# Substitutions in a minibinder against a Metallosphaera DUF2249 protein

The target was a DUF2249 domain-containing protein from Metallosphaera, and the sequence used may represent a single domain of it. Its binding site, a surface of helices and loops, faced a helical minibinder of 87 residues.

Target sequence: MDFTIDLDDFTCSGNPLEALEYLLGREVVFSISRDSPFLPIIRSKYKIKEISREGDIIYFMISSDGSGSMTG

Starting binder sequence: SLREYREVIRDMKKFLKKASGGEFKSVQEIFEAINNIQKKAMKAYAKGLLSERDFKRLMNALQKLIKLFKKGKSKEAIKYLKKFLAQ

This is the structural model for those sequences.
Amino acid sequence: MDFTIDLDDFTCSGNPLEALEYLLGREVVFSISRDSPFLPIIRSKYKIKEISREGDIIYFMISSDGSGSMTG
Amino acid sequence: SLREYREVIRDMKKFLKKASGGEFKSVQEIFEAINNIQKKAMKAYAKGLLSERDFKRLMNALQKLIKLFKKGKSKEAIKYLKKFLAQ
Repeated sequence: MDFTIDLDDFTCSGNPLEALEYLLGREVVFSISRDSPFLPIIRSKYKIKEISREGDIIYFMISSDGSGSMTG
Repeated sequence: SLREYREVIRDMKKFLKKASGGEFKSVQEIFEAINNIQKKAMKAYAKGLLSERDFKRLMNALQKLIKLFKKGKSKEAIKYLKKFLAQ
């Protein structure tokens, strides 16, 4: 994987969901530890498309179909 | 735009000065400072104000800094950032 946004960068000091929200309209690959407490939250809030797994790291993209709707 | 790129670079230079001076009170404060710079770069990219190339370059550097600080390699992180900014 050439370029990814590592969401584990934000779990110690910030909000990984905020990073996701800035990049929802872009084709960006994210990475996250399988054991991250944010992974279940992300799965519940967004439709994710898992690209691959390498050890404890899950690589995924956010599905663009209706996932970012704020018209509700 | 080049302005948004330069603003992120300026923030990284300010981070370098503070880190080199030993002015951070904790590793948590260091991560918060780096994360704030990452957020600025992500916001600029989301608005179309950074090219994909510039966004990737900035984020790769910032992520490497976080990895080095997480490993307790602060002097290596500072050296890396100096080299990055000298380009």

On the target, helices contributed Asp8, Asp9, Asn15, Glu18, Ala19, Tyr22 and Leu23 to the site, while loops contributed Phe3, Thr4, Ile5, Asp6, Phe10, Thr11, Cys12, Arg26 and Val28. The binder met this surface with its second and third helices.

All structures and outcomes here were computed rather than measured, so real binding may differ. Each mutant was made from the best design so far, called the parent, and compared with it.

## Alanine in place of Met42

Met42, in the binder's second helix, nestled among the target's Phe10, Ala19, Tyr22 and Leu23. Shortening it to alanine was predicted to be severely damaging. The mutant could not be placed reliably on the target, probably because a methyl group left a hydrophobic hollow that nothing else filled.

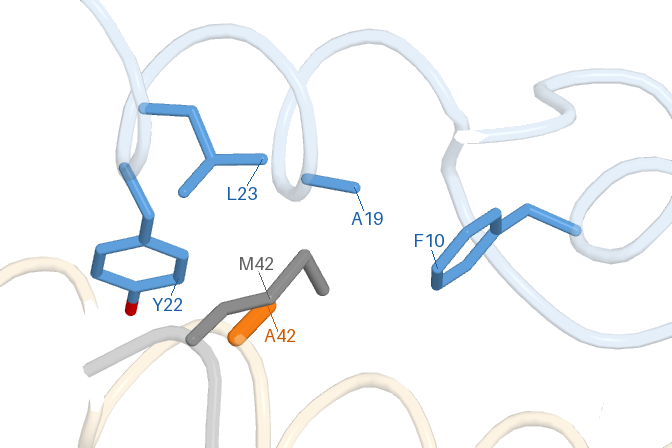
Alanine (orange) in place of binder Met42 (gray), with target Phe10, Ala19, Tyr22 and Leu23 (blue). Throughout, dashed lines are the polar contacts of just the one model drawn; the description keeps to bonds found in a majority of the models.

## Methionine in place of Lys43

The binder's neighboring Lys43 lay against target Tyr22. Methionine was predicted to be tolerated, with no gain, and the parent was kept. It still touched the ring, suggesting that either long side chain could serve. Elsewhere, binder Lys70 lost its hydrogen bond to the backbone of target Asp8.

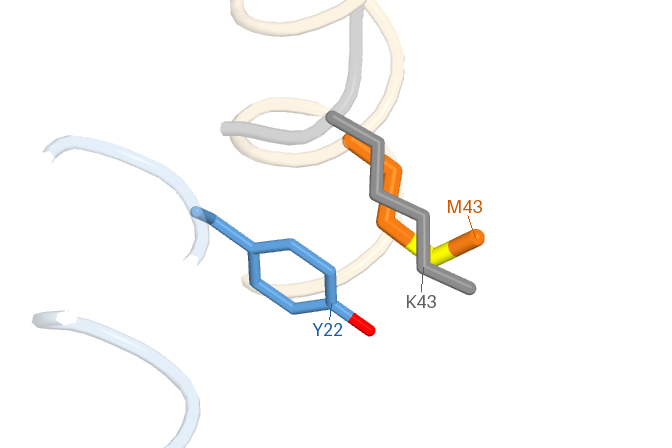
Methionine in place of binder Lys43, beside target Tyr22.

## Arginine in place of Tyr45 and glutamine in place of Met59

Binder Tyr45 rested on target Leu23 and Arg26, with a backbone hydrogen bond to the latter. Met59, in the binder's third helix, covered target Phe3 and Ile5. With arginine at 45 and glutamine at 59, the mutant came out far behind in the prediction and had no dependable binding arrangement. Both substitutions brought more polar groups to greasy surfaces, but their shares of the harm could not be separated.

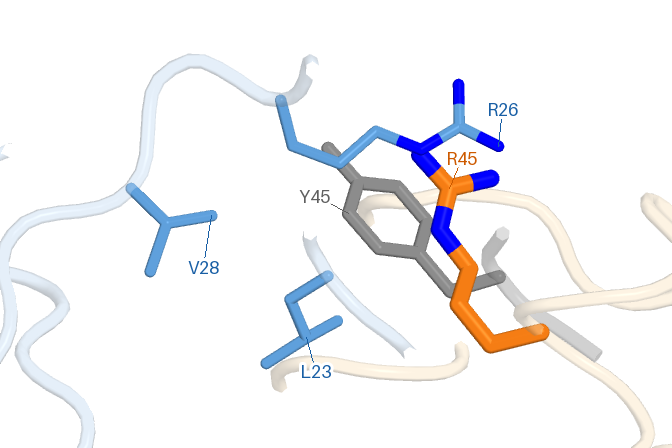
Arginine in place of binder Tyr45, with target Leu23, Arg26 and Val28.

## Aspartate in place of Lys47

Lys47, in the binder's second helix, only grazed target Arg26. Reversing its charge with aspartate left the prediction essentially unchanged, and the substitution was not retained. The short acid found no lasting partner, presumably lying too far out to pair with the arginine. Binder Phe55 also lost contact with target Ile5.

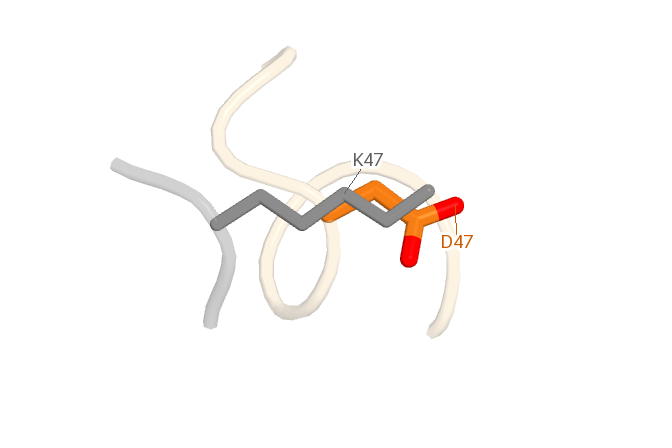
Aspartate in place of binder Lys47, with no target residue near enough to draw.

## Methionine in place of Gln38

Gln38, in the binder's second helix, hydrogen-bonded to target Asp9 and leaned on target Phe10. Methionine here was predicted to be advantageous, and this mutant became the parent.

Met38 kept the contact with Phe10 without the hydrogen bond, while binder Lys70 gained a salt bridge to target Asp9. Binder Asn35 let go of the target's Asp9 backbone and Phe10, and binder Phe55 parted from target Ile5. A flexible, nonpolar side chain may have suited the aromatic ring well enough to outweigh these losses.

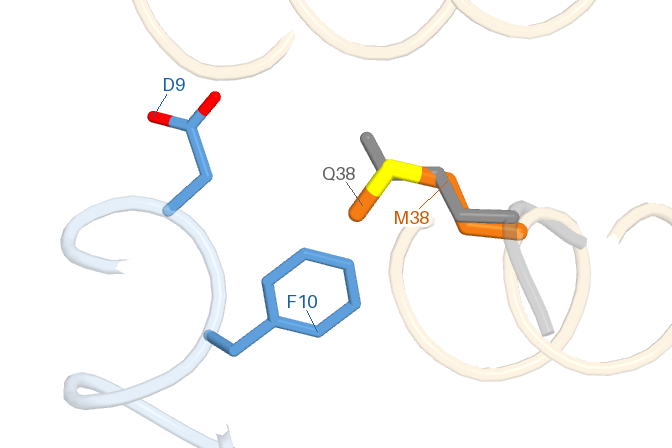
Methionine in place of binder Gln38, with target Asp9 and Phe10.

## Alanine in place of Met42, alongside Met38

In the new parent, binder Met42 still reached target Phe10, Ala19, Tyr22 and Leu23. The alanine mutant fell far behind in the prediction. Ala42 touched only Tyr22, although binder Asn35 regained its bond to the backbone of target Asp9. Met38 apparently could not cover the vacated surface.

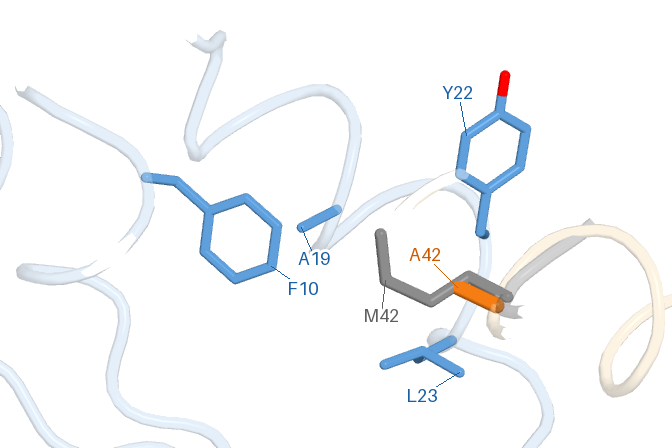
Alanine in place of binder Met42, facing target Phe10, Ala19, Tyr22 and Leu23.

## Valine in place of Met38 and phenylalanine in place of Gln63

Binder Met38 contacted target Phe10, and Gln63, in the binder's third helix, hydrogen-bonded to the backbone of target Thr4 and Asp6. Introducing valine and phenylalanine together was predicted to be highly damaging. No trustworthy complex emerged. Valine has less reach and favors helices less than methionine, while a phenyl ring cannot replace glutamine's hydrogen bonds, so either or both could have been responsible.

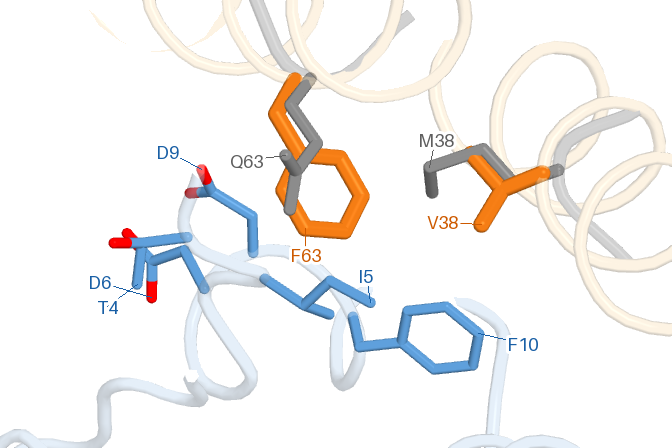
Valine in place of binder Met38 and phenylalanine in place of binder Gln63, with target Thr4, Ile5, Asp6, Asp9 and Phe10.

## Aspartate in place of Glu32

Glu32, in the binder's second helix, touched target Ser13 and made a backbone hydrogen bond to it. Aspartate came out level in the prediction, so the parent stayed. The shorter acid preserved that bond and exchanged the packing for a side-chain hydrogen bond to the serine, seemingly an even trade.

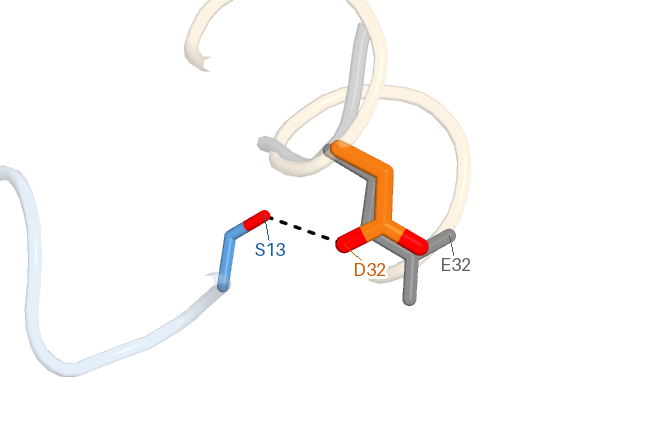
Aspartate in place of binder Glu32, next to target Ser13.

## Glutamate in place of Met59

Binder Met59 lay across the target's Phe3 and Ile5. Glutamate was predicted to do great damage, and the binder's placement became uncertain. Burying a charge against these hydrophobic residues would be costly, an explanation that also fits the earlier double mutant with polar glutamine here.

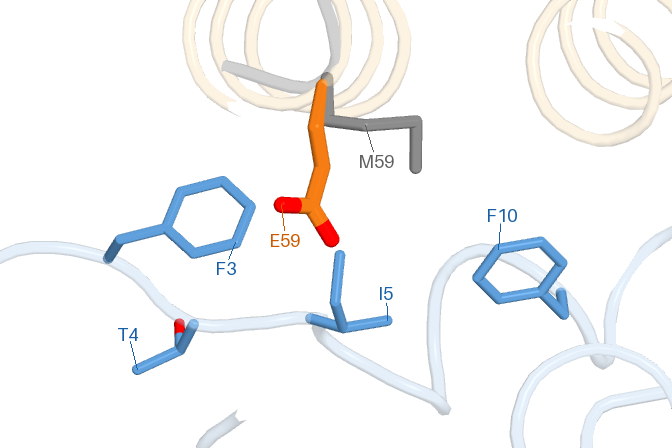
Glutamate in place of binder Met59, overlaid on the parent's pose, with target Phe3, Thr4, Ile5 and Phe10.

## Glutamine in place of Met42

Binder Met42, spanning target Phe10, Ala19, Tyr22 and Leu23, was next exchanged for similarly sized glutamine. The prediction put this mutant far behind the parent. Gln42 reached Phe10 and Ala19 but lost Tyr22 and Leu23. Length alone seemed insufficient, probably because an amide gives up water without compensation on so nonpolar a patch.

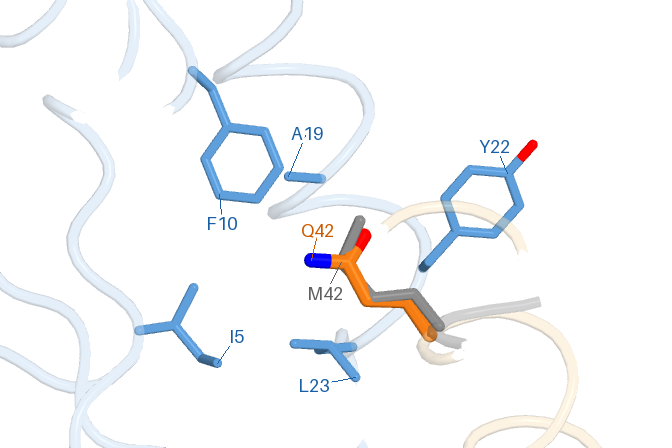
Glutamine in place of binder Met42, with target Ile5, Phe10, Ala19, Tyr22 and Leu23.

## Tyrosine in place of Lys56

Lys56, in the binder's third helix, ran alongside target Phe3. Tyrosine came out behind in the prediction. It touched the same residue, so the contacts did not explain the decline.

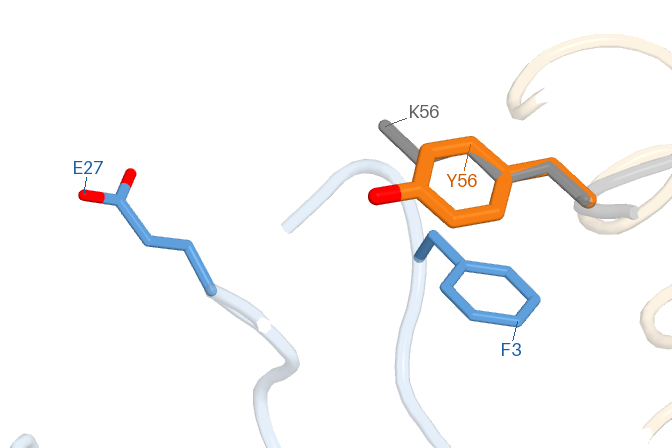
Tyrosine in place of binder Lys56, with target Phe3 and Glu27.

## Leucine in place of Lys39 and alanine in place of Met42

Binder Lys39 lay against target Glu18 and Tyr22, forming a salt bridge with the glutamate. One helical turn away, binder Met42 covered target Phe10, Ala19, Tyr22 and Leu23. Leucine at 39 with alanine at 42 came out ahead in the prediction, and both joined Met38 in the parent.

Leu39 contacted target Phe10, Asn15, Glu18, Ala19 and Tyr22, while Ala42 met Tyr22 and Leu23. Binder Asn35 gained contact with target Phe10 and hydrogen bonds to the backbone of Asp9 and Thr11, losing its bond to Ser13. Binder Phe31 moved off target Cys12.

Alanine alone had been very damaging in the prediction for this same parent, so leucine made the difference, probably by taking over the surface that methionine had covered. Whether leucine needed the smaller neighbor remained unknown, since it was never tried beside Met42.

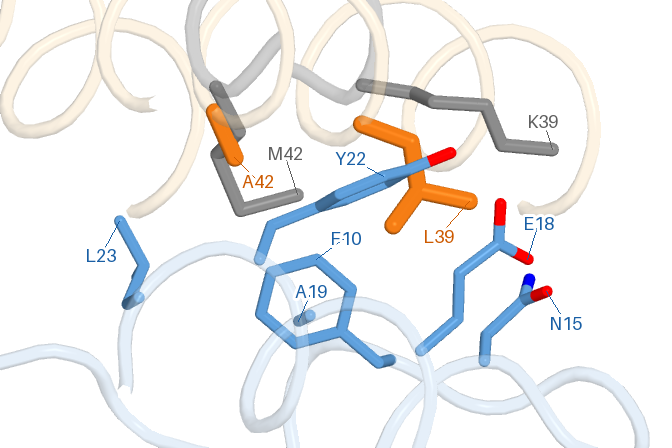
Leucine in place of binder Lys39 and alanine in place of binder Met42, with target Phe10, Asn15, Glu18, Ala19, Tyr22 and Leu23.

## Aspartate in place of Glu32, alongside Leu39 and Ala42

Binder Glu32 now rested against target Cys12. Aspartate was again predicted to be tolerated and was not carried forward. It kept that contact, suggesting that the acid's length mattered little here.

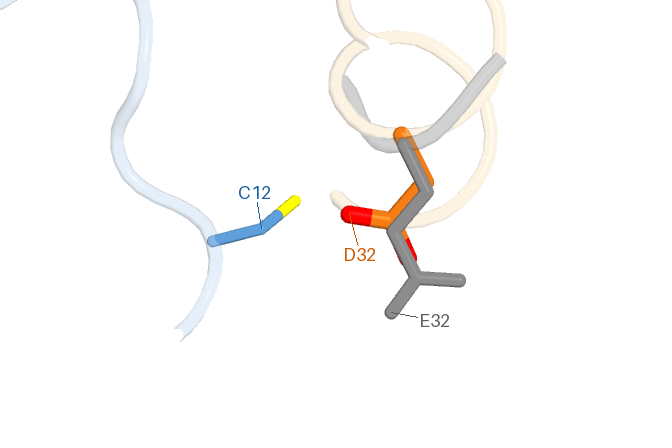
Aspartate in place of binder Glu32, beside target Cys12.

## Glycine in place of Ala46

In this parent, Ala46 of the binder's second helix touched target Tyr22. Removing its methyl group was predicted to be advantageous, and the glycine mutant became the parent. Gly46 only brushed target Tyr22, Leu23 and Arg26, and binder Tyr45 lost its contact with target Leu23. Glycine usually destabilizes helices, and the contacts offered no clear reason for the gain, although relief of crowding was possible.

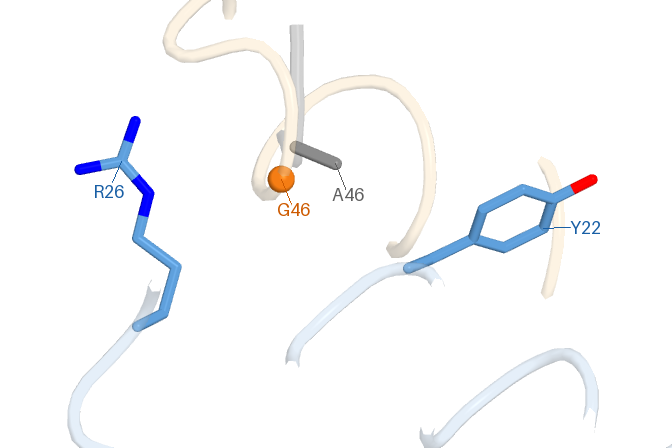
Glycine in place of binder Ala46, with target Tyr22 and Arg26.

## Leucine in place of Phe31

Phe31, in the binder's second helix, made only glancing contact with target Thr11. Leucine made no appreciable difference to the prediction, and the parent was retained. It settled against target Cys12, a contact that apparently added little.

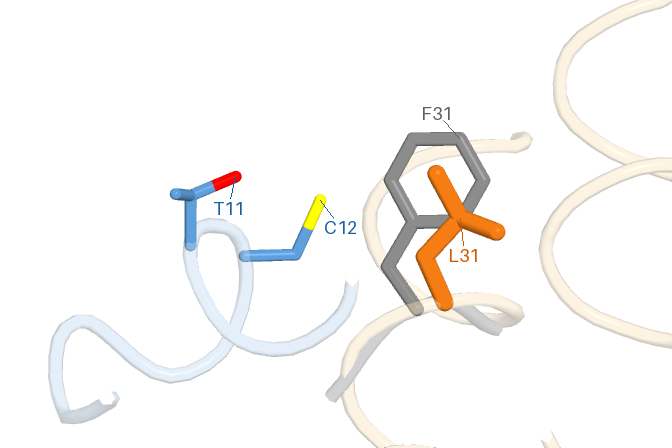
Leucine in place of binder Phe31, with target Thr11 and Cys12.

## Histidine in place of Asn35 and asparagine in place of Gln63

Asn35, in the binder's second helix, touched target Phe10 and hydrogen-bonded to the target's backbone at Asp9 and Thr11 and to its Thr11 and Asn15 side chains. Binder Gln63 held the backbone of target Thr4 and Asp6. With histidine at 35 and asparagine at 63, the mutant came out far behind in the prediction, lacking a reliable position on the target. Histidine may have been too bulky for the network, or asparagine too short to reach, but neither was tested alone.

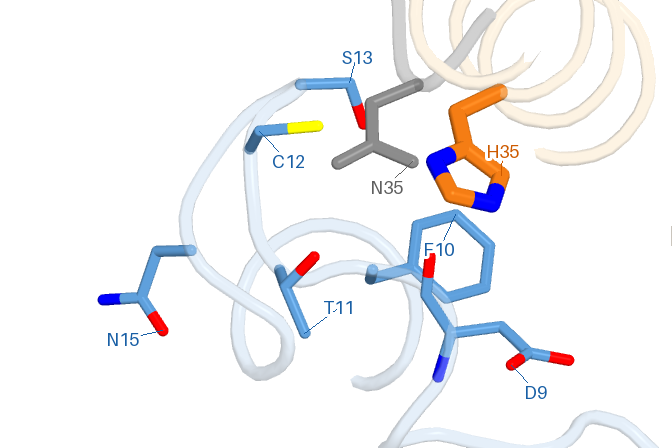
Histidine in place of binder Asn35, with target Asp9, Phe10, Thr11, Cys12, Ser13 and Asn15.

## Arginine in place of Gln63

Binder Gln63, with its hydrogen bonds to the backbone of target Thr4 and Asp6, was changed to arginine. This was predicted to be severely damaging. Arg63 traded those bonds for salt bridges with target Asp6 and Asp9. Binder Met59 and Asn60 lost target Phe3, and binder Lys67 lost its salt bridge to target Asp6, although binder Tyr45 recovered target Leu23. The longer, charged side chain probably disturbed its neighbors while sacrificing a precise fit to the backbone.

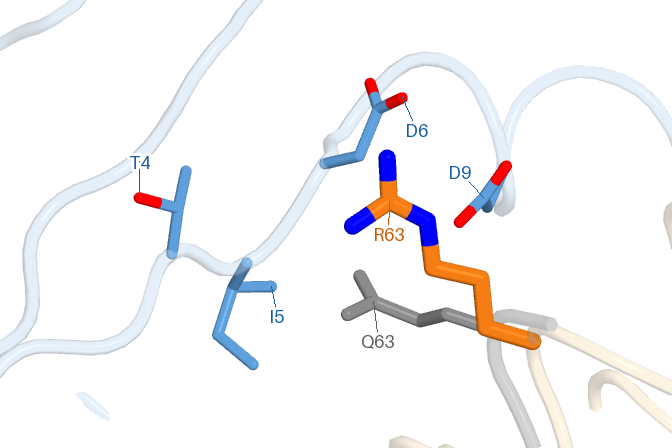
Arginine in place of binder Gln63, with target Thr4, Ile5, Asp6 and Asp9.

## The resulting design

The best design carried methionine in place of Gln38, leucine in place of Lys39, alanine in place of Met42 and glycine in place of Ala46. It came out far ahead of the starting binder in the prediction, with a confidently modelled interface.

Final binder sequence: SLREYREVIRDMKKFLKKASGGEFKSVQEIFEAINNIMLKAAKAYGKGLLSERDFKRLMNALQKLIKLFKKGKSKEAIKYLKKFLAQ

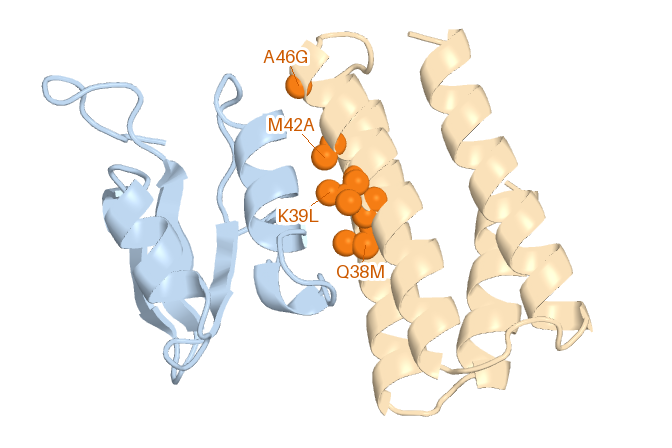
The whole final complex, with the target in pale blue, the binder in pale orange and the side chains that differ from the start as orange spheres.

## What the target wants from a binder

The predictions favored nonpolar cover over target Phe10, Ala19, Tyr22 and Leu23, best supplied here by binder Met38, Leu39 and Ala42, with glycine at 46. These positions are best considered together, since alanine at 42 was acceptable only with leucine at 39. On the third helix, they favored keeping hydrophobic Met59 over target Phe3 and Ile5, a patch that binder Phe55 also covered.

The favored design also kept neutral amides at binder positions 35 and 63 to hydrogen-bond with the target's backbone, with firmer evidence for Gln63 than for Asn35. Binder Lys67 and Lys70 met the target's cluster of aspartates but were never varied, and the substitutions tried at binder positions 31, 32, 43 and 47 mattered little.

The predictions disfavored leaving the central hydrophobic patch uncovered, introducing polar or charged side chains at binder positions 42 or 59, placing tyrosine at 56, and giving up the backbone hydrogen bonds of Gln63, even in exchange for salt bridges.